# A helical minibinder against a DUF493 protein

The starting design was a 79-residue minibinder directed at a DUF493 domain-containing protein from Oceanispirochaeta. All structures and binding changes described here were predicted computationally, and none was confirmed by measurement.

Target sequence: MKKNKIAYPCTWSFRAIGINKEDMIRDIKIIMASRKYELKDANKKGKYLSLNLSLWVHSEIERNGIFNTIKSCDSVTVVL

Starting design: MDEIRKQLQEFLKQLKKEVKKKLKAAGLNEDKVVDEMLAEMGEAIKEFIKEDGSPEAMQQVKEQLTEKIVKRAKRKKKN

A model of the two together, with the target as the first chain:
């Protein structure tokens, strides 16, 4: 059974997890380019910490593109 | 409480198996790197299970960790 389709544009949130907060902030800033976004600290778990990234996305293609770009960063161990 | 620990232990077992399988296929034996990374990740993974231990979320975590560990192990071999 298919789920309801997400209505775009919308606000979308990602959680990026890694070891170095400053490296993740730098990489996320580069990915965001001129986009407006919100980046908040979440939790630190041992040597790992997470950042919550929220932004306005215009399509599923844009959302998935951003997700895959974040996932590919060396500073980011996991993105959800 | 025991359920989270059991889920963590099973997850780590599967993750280690997946990573070793991929490294063996590439002709690599990087057990030290794998063991070190898994030891470093254990507490973070435990907290992810507590926050969202859904099968979908945990599958994403496993896939991404597998890729990162393999990439890290290959990078050390190159040196």
């Amino acid at each position: 059974m298919k789920k309801n389709k997400i209505a775009y544009p919308c606000t979308w949130s990602f959680r990026a997890i890694g070891i170095n907060k400053e490296d993740m902030i730098r990489d996320i800033k580069i990915i965001m380019a001129s986009r407006k976004y919100e980046l908040k600290d979440a939790n630190k778990k041992g040597k790992y910490l997470s950042l919550n990234l929220s932004l306005w996305v215009h399509s599923e293609i844009e959302r998935n593109g951003i997700f895959n770009t974040i996932k590919s960063c060396d500073s980011v161990t996991v993105v959800l | 409480m025991d359920e989270i620990r059991k889920q963590l232990q099973e997850f780590l077992k599967q993750l280690k198996k997946e990573v070793k399988k991929k490294l063996k296929a590439a002709g690599l034996n990087e057990d030290k790197v794998v063991d070190e990374m898994l030891a470093e990740m254990g507490e973070a993974i435990k907290e992810f299970i507590k926050e969202d231990g859904s099968p979908e979320a945990m599958q994403q975590v496993k896939e991404q960790l597998t890729e990162k560990i393999v990439k890290r192990a290959k990078r050390k071999k190159k040196n």

The binder met the target with its second and third helices. On helix 2, M41, A44 and F48 covered the target's strand residues Y48 and I17, while E40, E47 and E51 faced target K47, K45 and R15. On helix 3, V61, Q64 and L65 lay along the target strand from V78 to L80, K68 reached nearby backbone, and binder K71 and R75 paired with target D74. Each variant was compared with the parent, the best design up to that point.

## The target's last strand and the K47 edge

The first variant, Q to L at position 64 with R to Q at position 75, was predicted to be severely deleterious. Binder Q64 had hydrogen-bonded to the backbone of target V79, and R75 had formed a salt bridge with target D74. The variant could not be placed reliably, and the loss could not be assigned to either substitution.

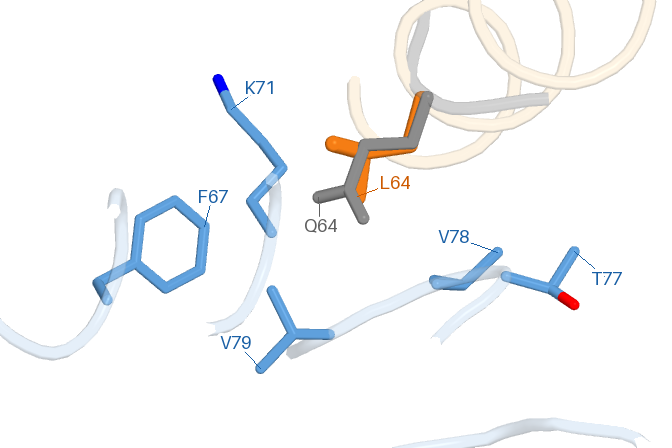
Q to L at position 64, laid onto the parent's pose near target K71, V78 and V79, with the old side chain gray, the new one orange and target residues blue. In every panel, a dashed line is a polar contact in that particular model; some don't hold up in repeat predictions, and the text doesn't count them.

E to R at position 40 scored below the parent. The helix 2 glutamate had made a salt bridge with target K47, whereas arginine only grazed target Y48. Reversing the charge beside a lysine probably accounted for the decline.

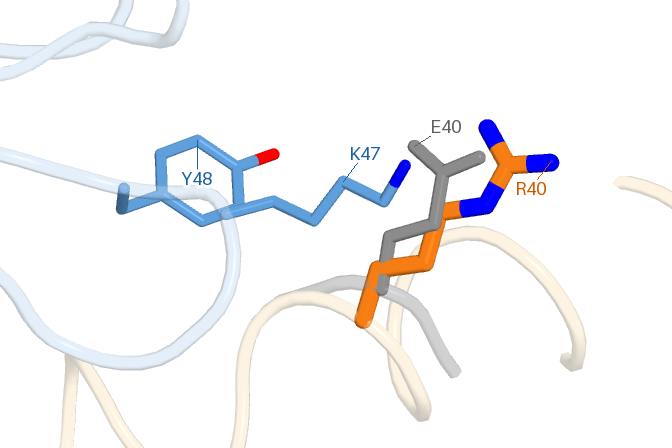
E to R at position 40, with target K47 and Y48.

Three helix 2 substitutions, L to I at position 38, M to Y at position 41 and F to L at position 48, were together predicted to be neutral. Position 38 stayed off the interface, Y41 added target T77 to the existing Y48 contact, and L48 still met target I17. Binder Q64 no longer rested against target V79, so gains and losses may have cancelled. The parent was retained.

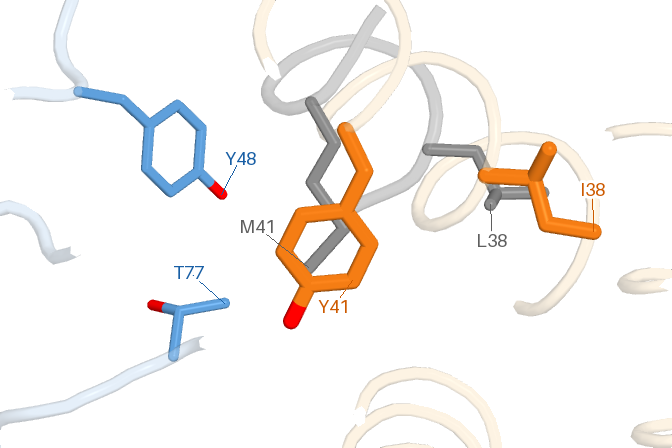
M to Y at position 41 and L to I at position 38, with target Y48 and T77.

Q to I at position 64, on its own, was expected to give a much weaker binder. No dependable pose emerged. Like leucine, isoleucine cannot replace the glutamine amide's hydrogen bond to the backbone of target V79, suggesting that this bond helped hold helix 3 in place.

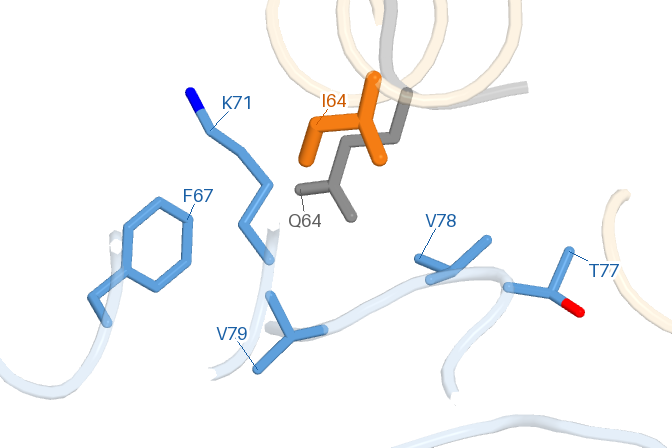
Q to I at position 64, with target K71, V78 and V79.

## The surface around target I17, Y48 and V78

A to K at position 25 with A to L at position 44 was predicted to be beneficial, and this variant became the parent. Position 25, in helix 1, remained away from the target. L44 lay against target Y48 as alanine had, while binder M41 lost its contact with that ring. Fuller hydrophobic coverage by leucine was a plausible cause, although the substitutions were not tested separately.

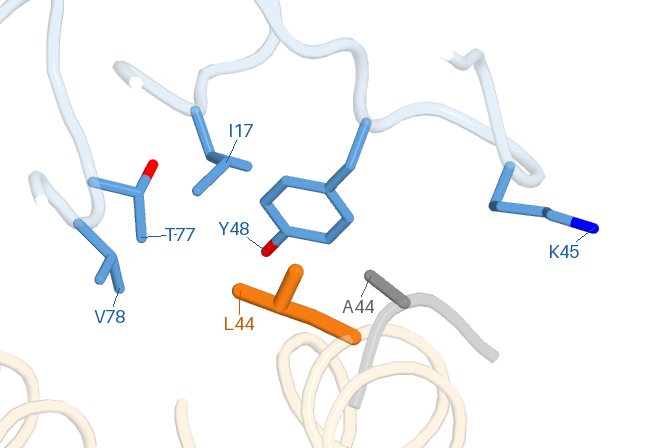
A to L at position 44, with target I17, Y48 and V78.

Combining L to I at position 44, E to D at position 47 and E to K at position 51 was predicted to weaken binding. I44 reached target I17 as well as Y48, D47 stayed against target K45, and binder R75 regained its pairing with target D74. However, K51 put a positive charge beside target R15, where glutamate had made a salt bridge. That repulsion was the likeliest cause, though it was not isolated.

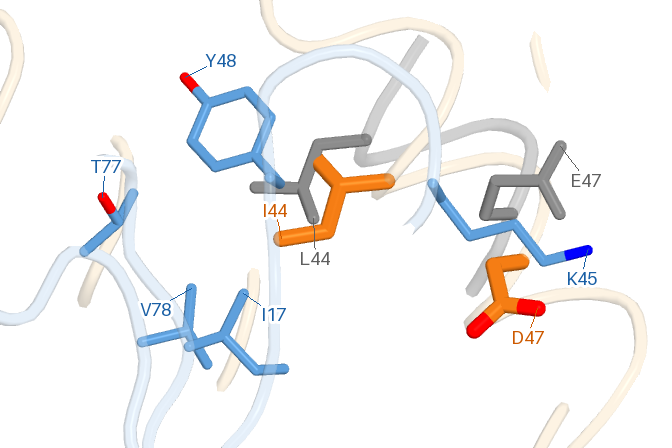
L to I at position 44 and E to D at position 47, with target I17, K45 and Y48.

L to K at position 65 scored far below the parent. The helix 3 leucine had rested on target V78, and with lysine the binding arrangement became uncertain. A charged group was probably a poor partner for this hydrophobic spot.

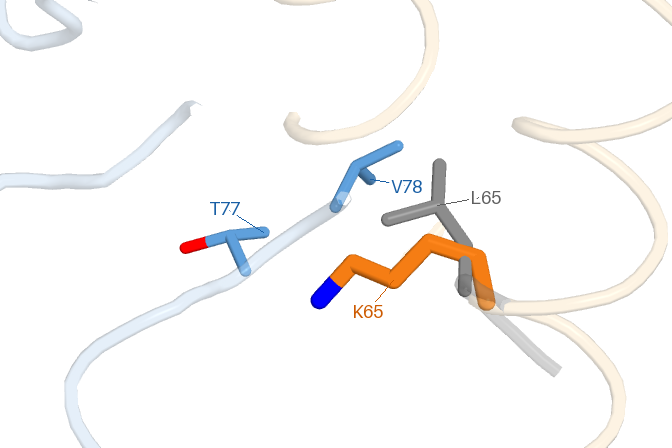
L to K at position 65, with target T77 and V78.

L to F at position 44 was predicted to be damaging. The ring extended beyond target Y48 to I17 and V78, but binder F48 lost its own contact with V78. Crowding between the neighbouring phenylalanines may have outweighed the wider reach.

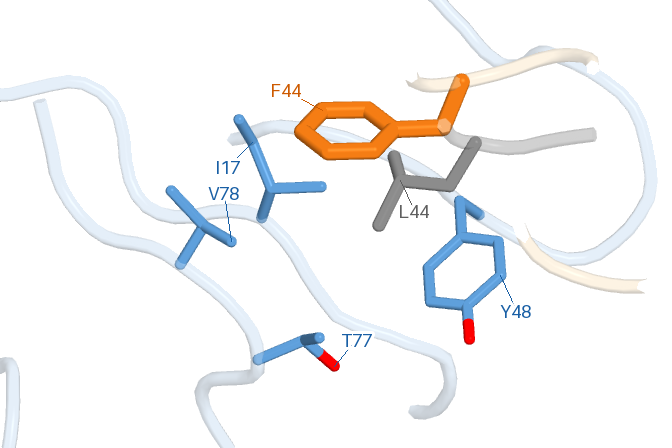
L to F at position 44, with target I17, Y48 and V78.

## Helix 3 and its helix 2 neighbours

Substituting K to F at position 68 gave a variant expected to be a weaker binder. Lysine had hydrogen-bonded to the backbone of target K71, C73 and V76, where a helix gives way to a loop and the last strand. Phenylalanine kept only the contact with target T77. An amino group suits exposed backbone carbonyls, and the ring presumably left them unsatisfied.

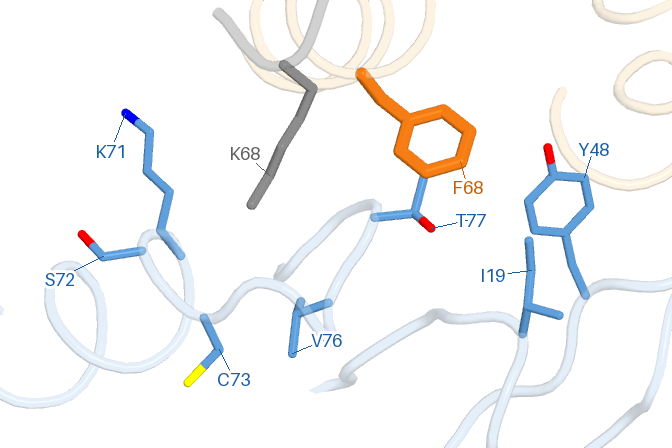
K to F at position 68, with target K71, C73, V76 and T77.

For L to Q at position 65, the prediction was strongly deleterious. Glutamine exchanged the hydrophobic contact with target V78 for a hydrogen bond to the T77 backbone, and binder K71 lost its salt bridge with target D74. Even an uncharged polar group appeared to be a poor replacement for leucine.

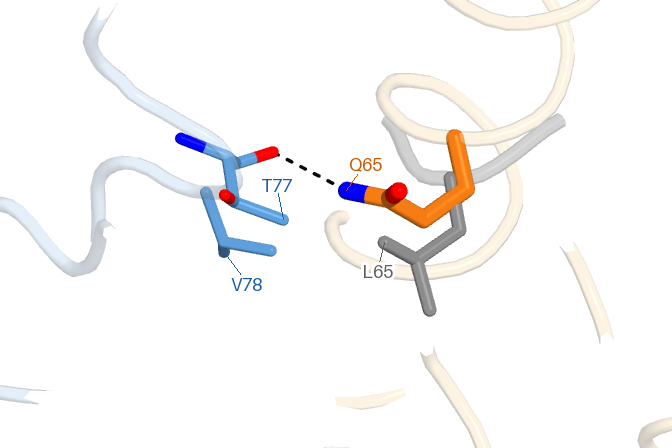
L to Q at position 65, with target T77 and V78.

F to L at position 48, this time alone, was predicted to strengthen binding and was carried forward. Phenylalanine had covered target I17, V78 and L80, while leucine only brushed I17 and L80. Meanwhile binder L44 gained target I17, and R75 paired with target D74 again. The smaller side chain may have let its neighbours settle better, a possible benefit that the earlier combination, made with A44, had not shown.

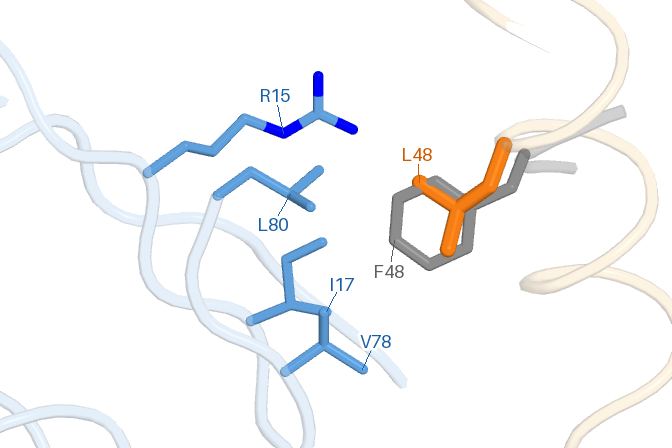
F to L at position 48, with target I17, V78 and L80.

L to R at position 65 was predicted to weaken binding sharply. Arginine kept target V78 and added T77, including a backbone hydrogen bond, and binder V61 also reached V78. Elsewhere, binder L44 lost target I17 and K68 lost target T77. As with lysine and glutamine, a polar end seemed to disturb a site suited to a nonpolar side chain.

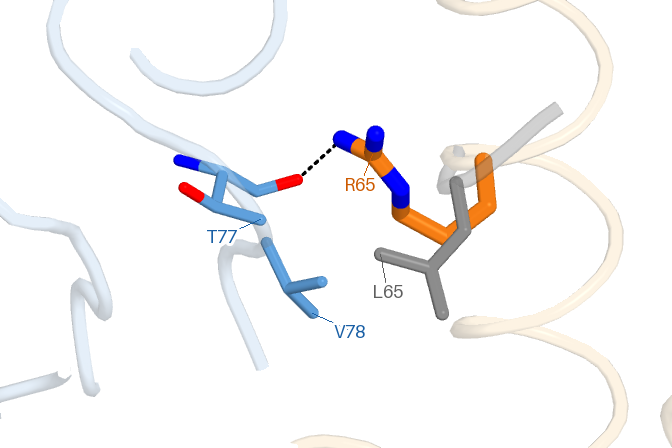
L to R at position 65, with target T77 and V78.

## Position 60, helix 2 and the outer surface

Q to N at position 60 was predicted to be tolerated, scoring about level with the parent, and was not kept. Glutamine had skimmed target F67, and asparagine added equally faint contacts with target V79 and L80. Binder R75 lost its salt bridge with target D74, with no evident net cost.

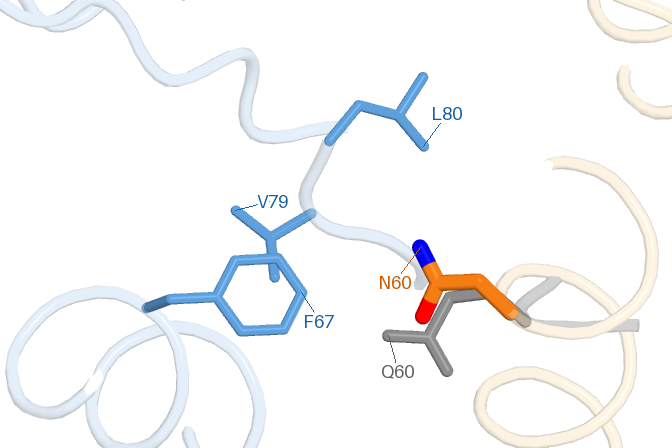
Q to N at position 60, with target F67, V79 and L80.

M to Y at position 41, E to P at position 43 and Q to N at position 60 together scored above the parent and replaced it. Y41 settled against target T77, which methionine had touched only lightly, and binder E40 gained a hydrogen bond through the backbone with target Y48. P43 made no lasting target contact, though proline could have reshaped helix 2, and N60 remained peripheral. Since N60 alone had been neutral, the helix 2 substitutions probably contributed, but neither could be credited individually.

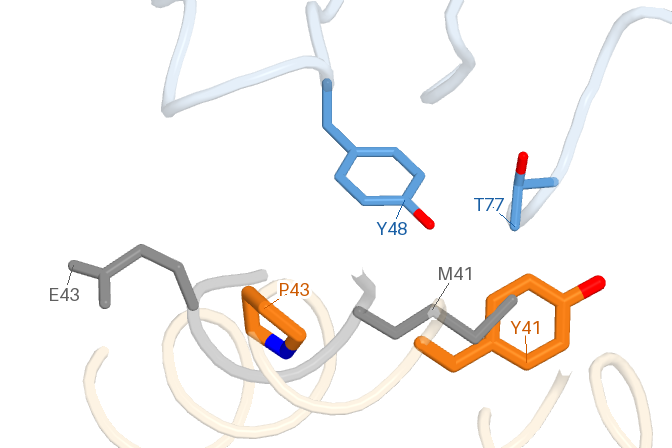
M to Y at position 41 and E to P at position 43, with target Y48 and T77.

I to V at position 4 with Q to M at position 7 was predicted to be neutral, and the parent stood. Both sites lay in helix 1, clear of the target before and after.

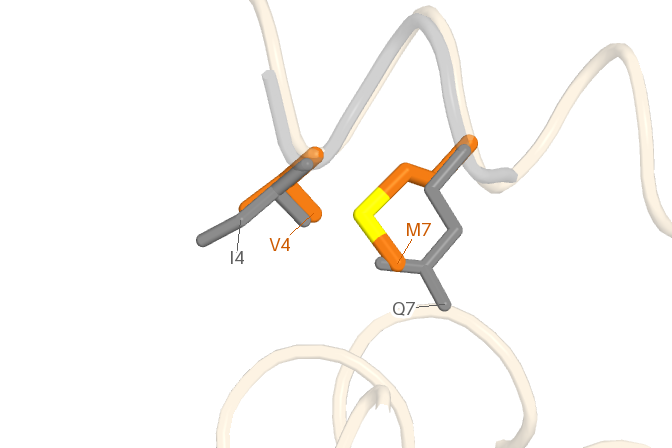
I to V at position 4 and Q to M at position 7, with no target residue close enough to be drawn.

V to A at position 19, V to I at position 33 and E to D at position 47 scored about the same as the parent and were not adopted. Positions 19 and 33 were outside the interface. The shorter D47 lost glutamate's salt bridge and scarcely reached target K45, suggesting that this pairing was dispensable here.

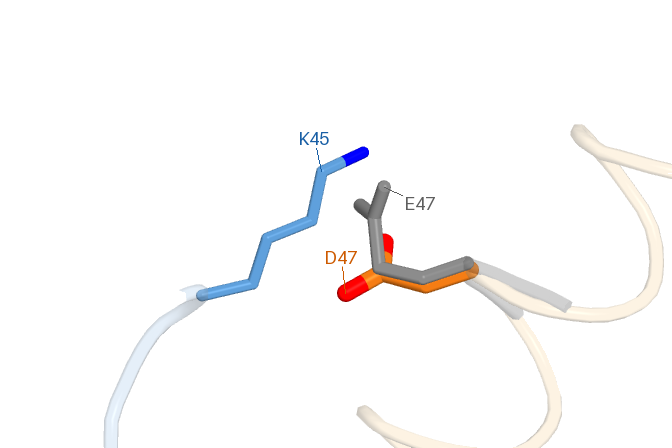
E to D at position 47, with target K45.

N to Y at position 60 was predicted to be deleterious. Asparagine's light contacts with target F67, V79 and L80 disappeared, and tyrosine found no stable partner. The ring may have fitted this edge poorly, but such faint contacts explained little.

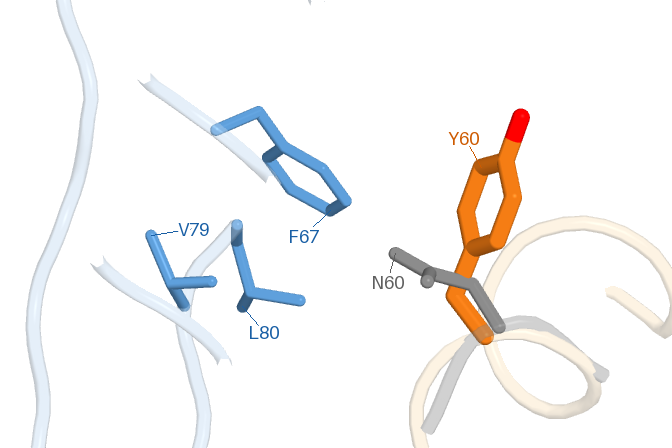
N to Y at position 60, with target F67, V79 and L80.

L to F at position 44 with N to H at position 60 scored far below the parent. F44 added target V78 to I17 and Y48, and H60 leaned on target F67. Yet binder E40 lost its hydrogen bond with target Y48, and K68 lost its bond to the backbone of target K71. The larger side chains may have shifted the binder off these polar contacts, though their separate shares were unresolved.

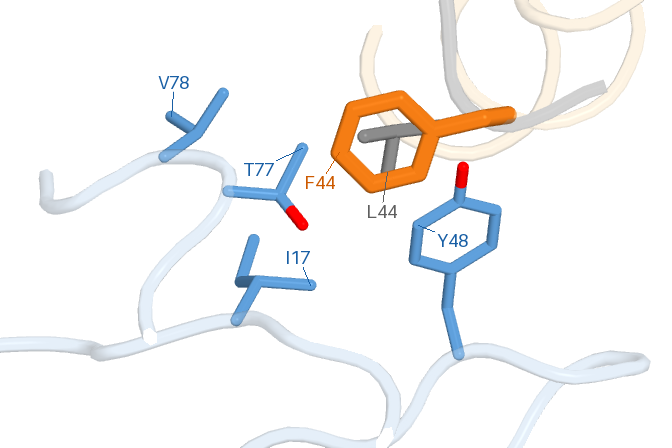
L to F at position 44, with target I17, Y48 and V78.

## What this target asks of a binder

The best design carried K25, Y41, P43, L44, L48 and N60. It was expected to be a much stronger binder than the start, and its interface was modelled with confidence.

Final design: MDEIRKQLQEFLKQLKKEVKKKLKKAGLNEDKVVDEMLAEYGPLIKELIKEDGSPEAMQNVKEQLTEKIVKRAKRKKKN

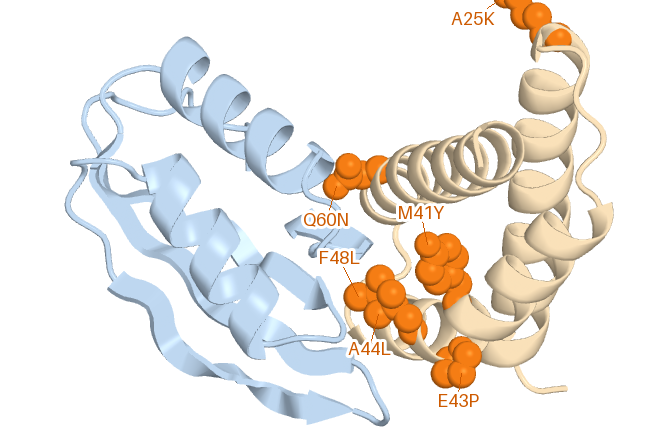
The final complex, with the target pale blue, the binder pale orange and the side chains that differ from the start as orange spheres.

The predictions favored a moderately sized hydrophobic centre: binder L44 over target I17 and Y48, L65 against target V78, and leucine at position 48 once L44 was present. Y41 beside target T77 belonged to the best design, although its own contribution was not established.

They also favored polar side chains that reach the target's backbone, with Q64 bonding to V79 and K68 to K71, C73 and V76. At the rim, acidic binder residues at 40 and probably 51 suited target K47 and R15. Binder K71 and R75 complemented target D74, although the R75 pairing came and went, and E47's bridge to target K45 appeared optional. A small amide sufficed at position 60.

The modelled outcomes argued most strongly against polar or charged residues at position 65 and aliphatic replacements at 64. They also disfavored aromatic rings at 44, 60 and 68, and positive charges facing the target's basic rim. Added contacts did not reliably help when they came at the expense of existing ones.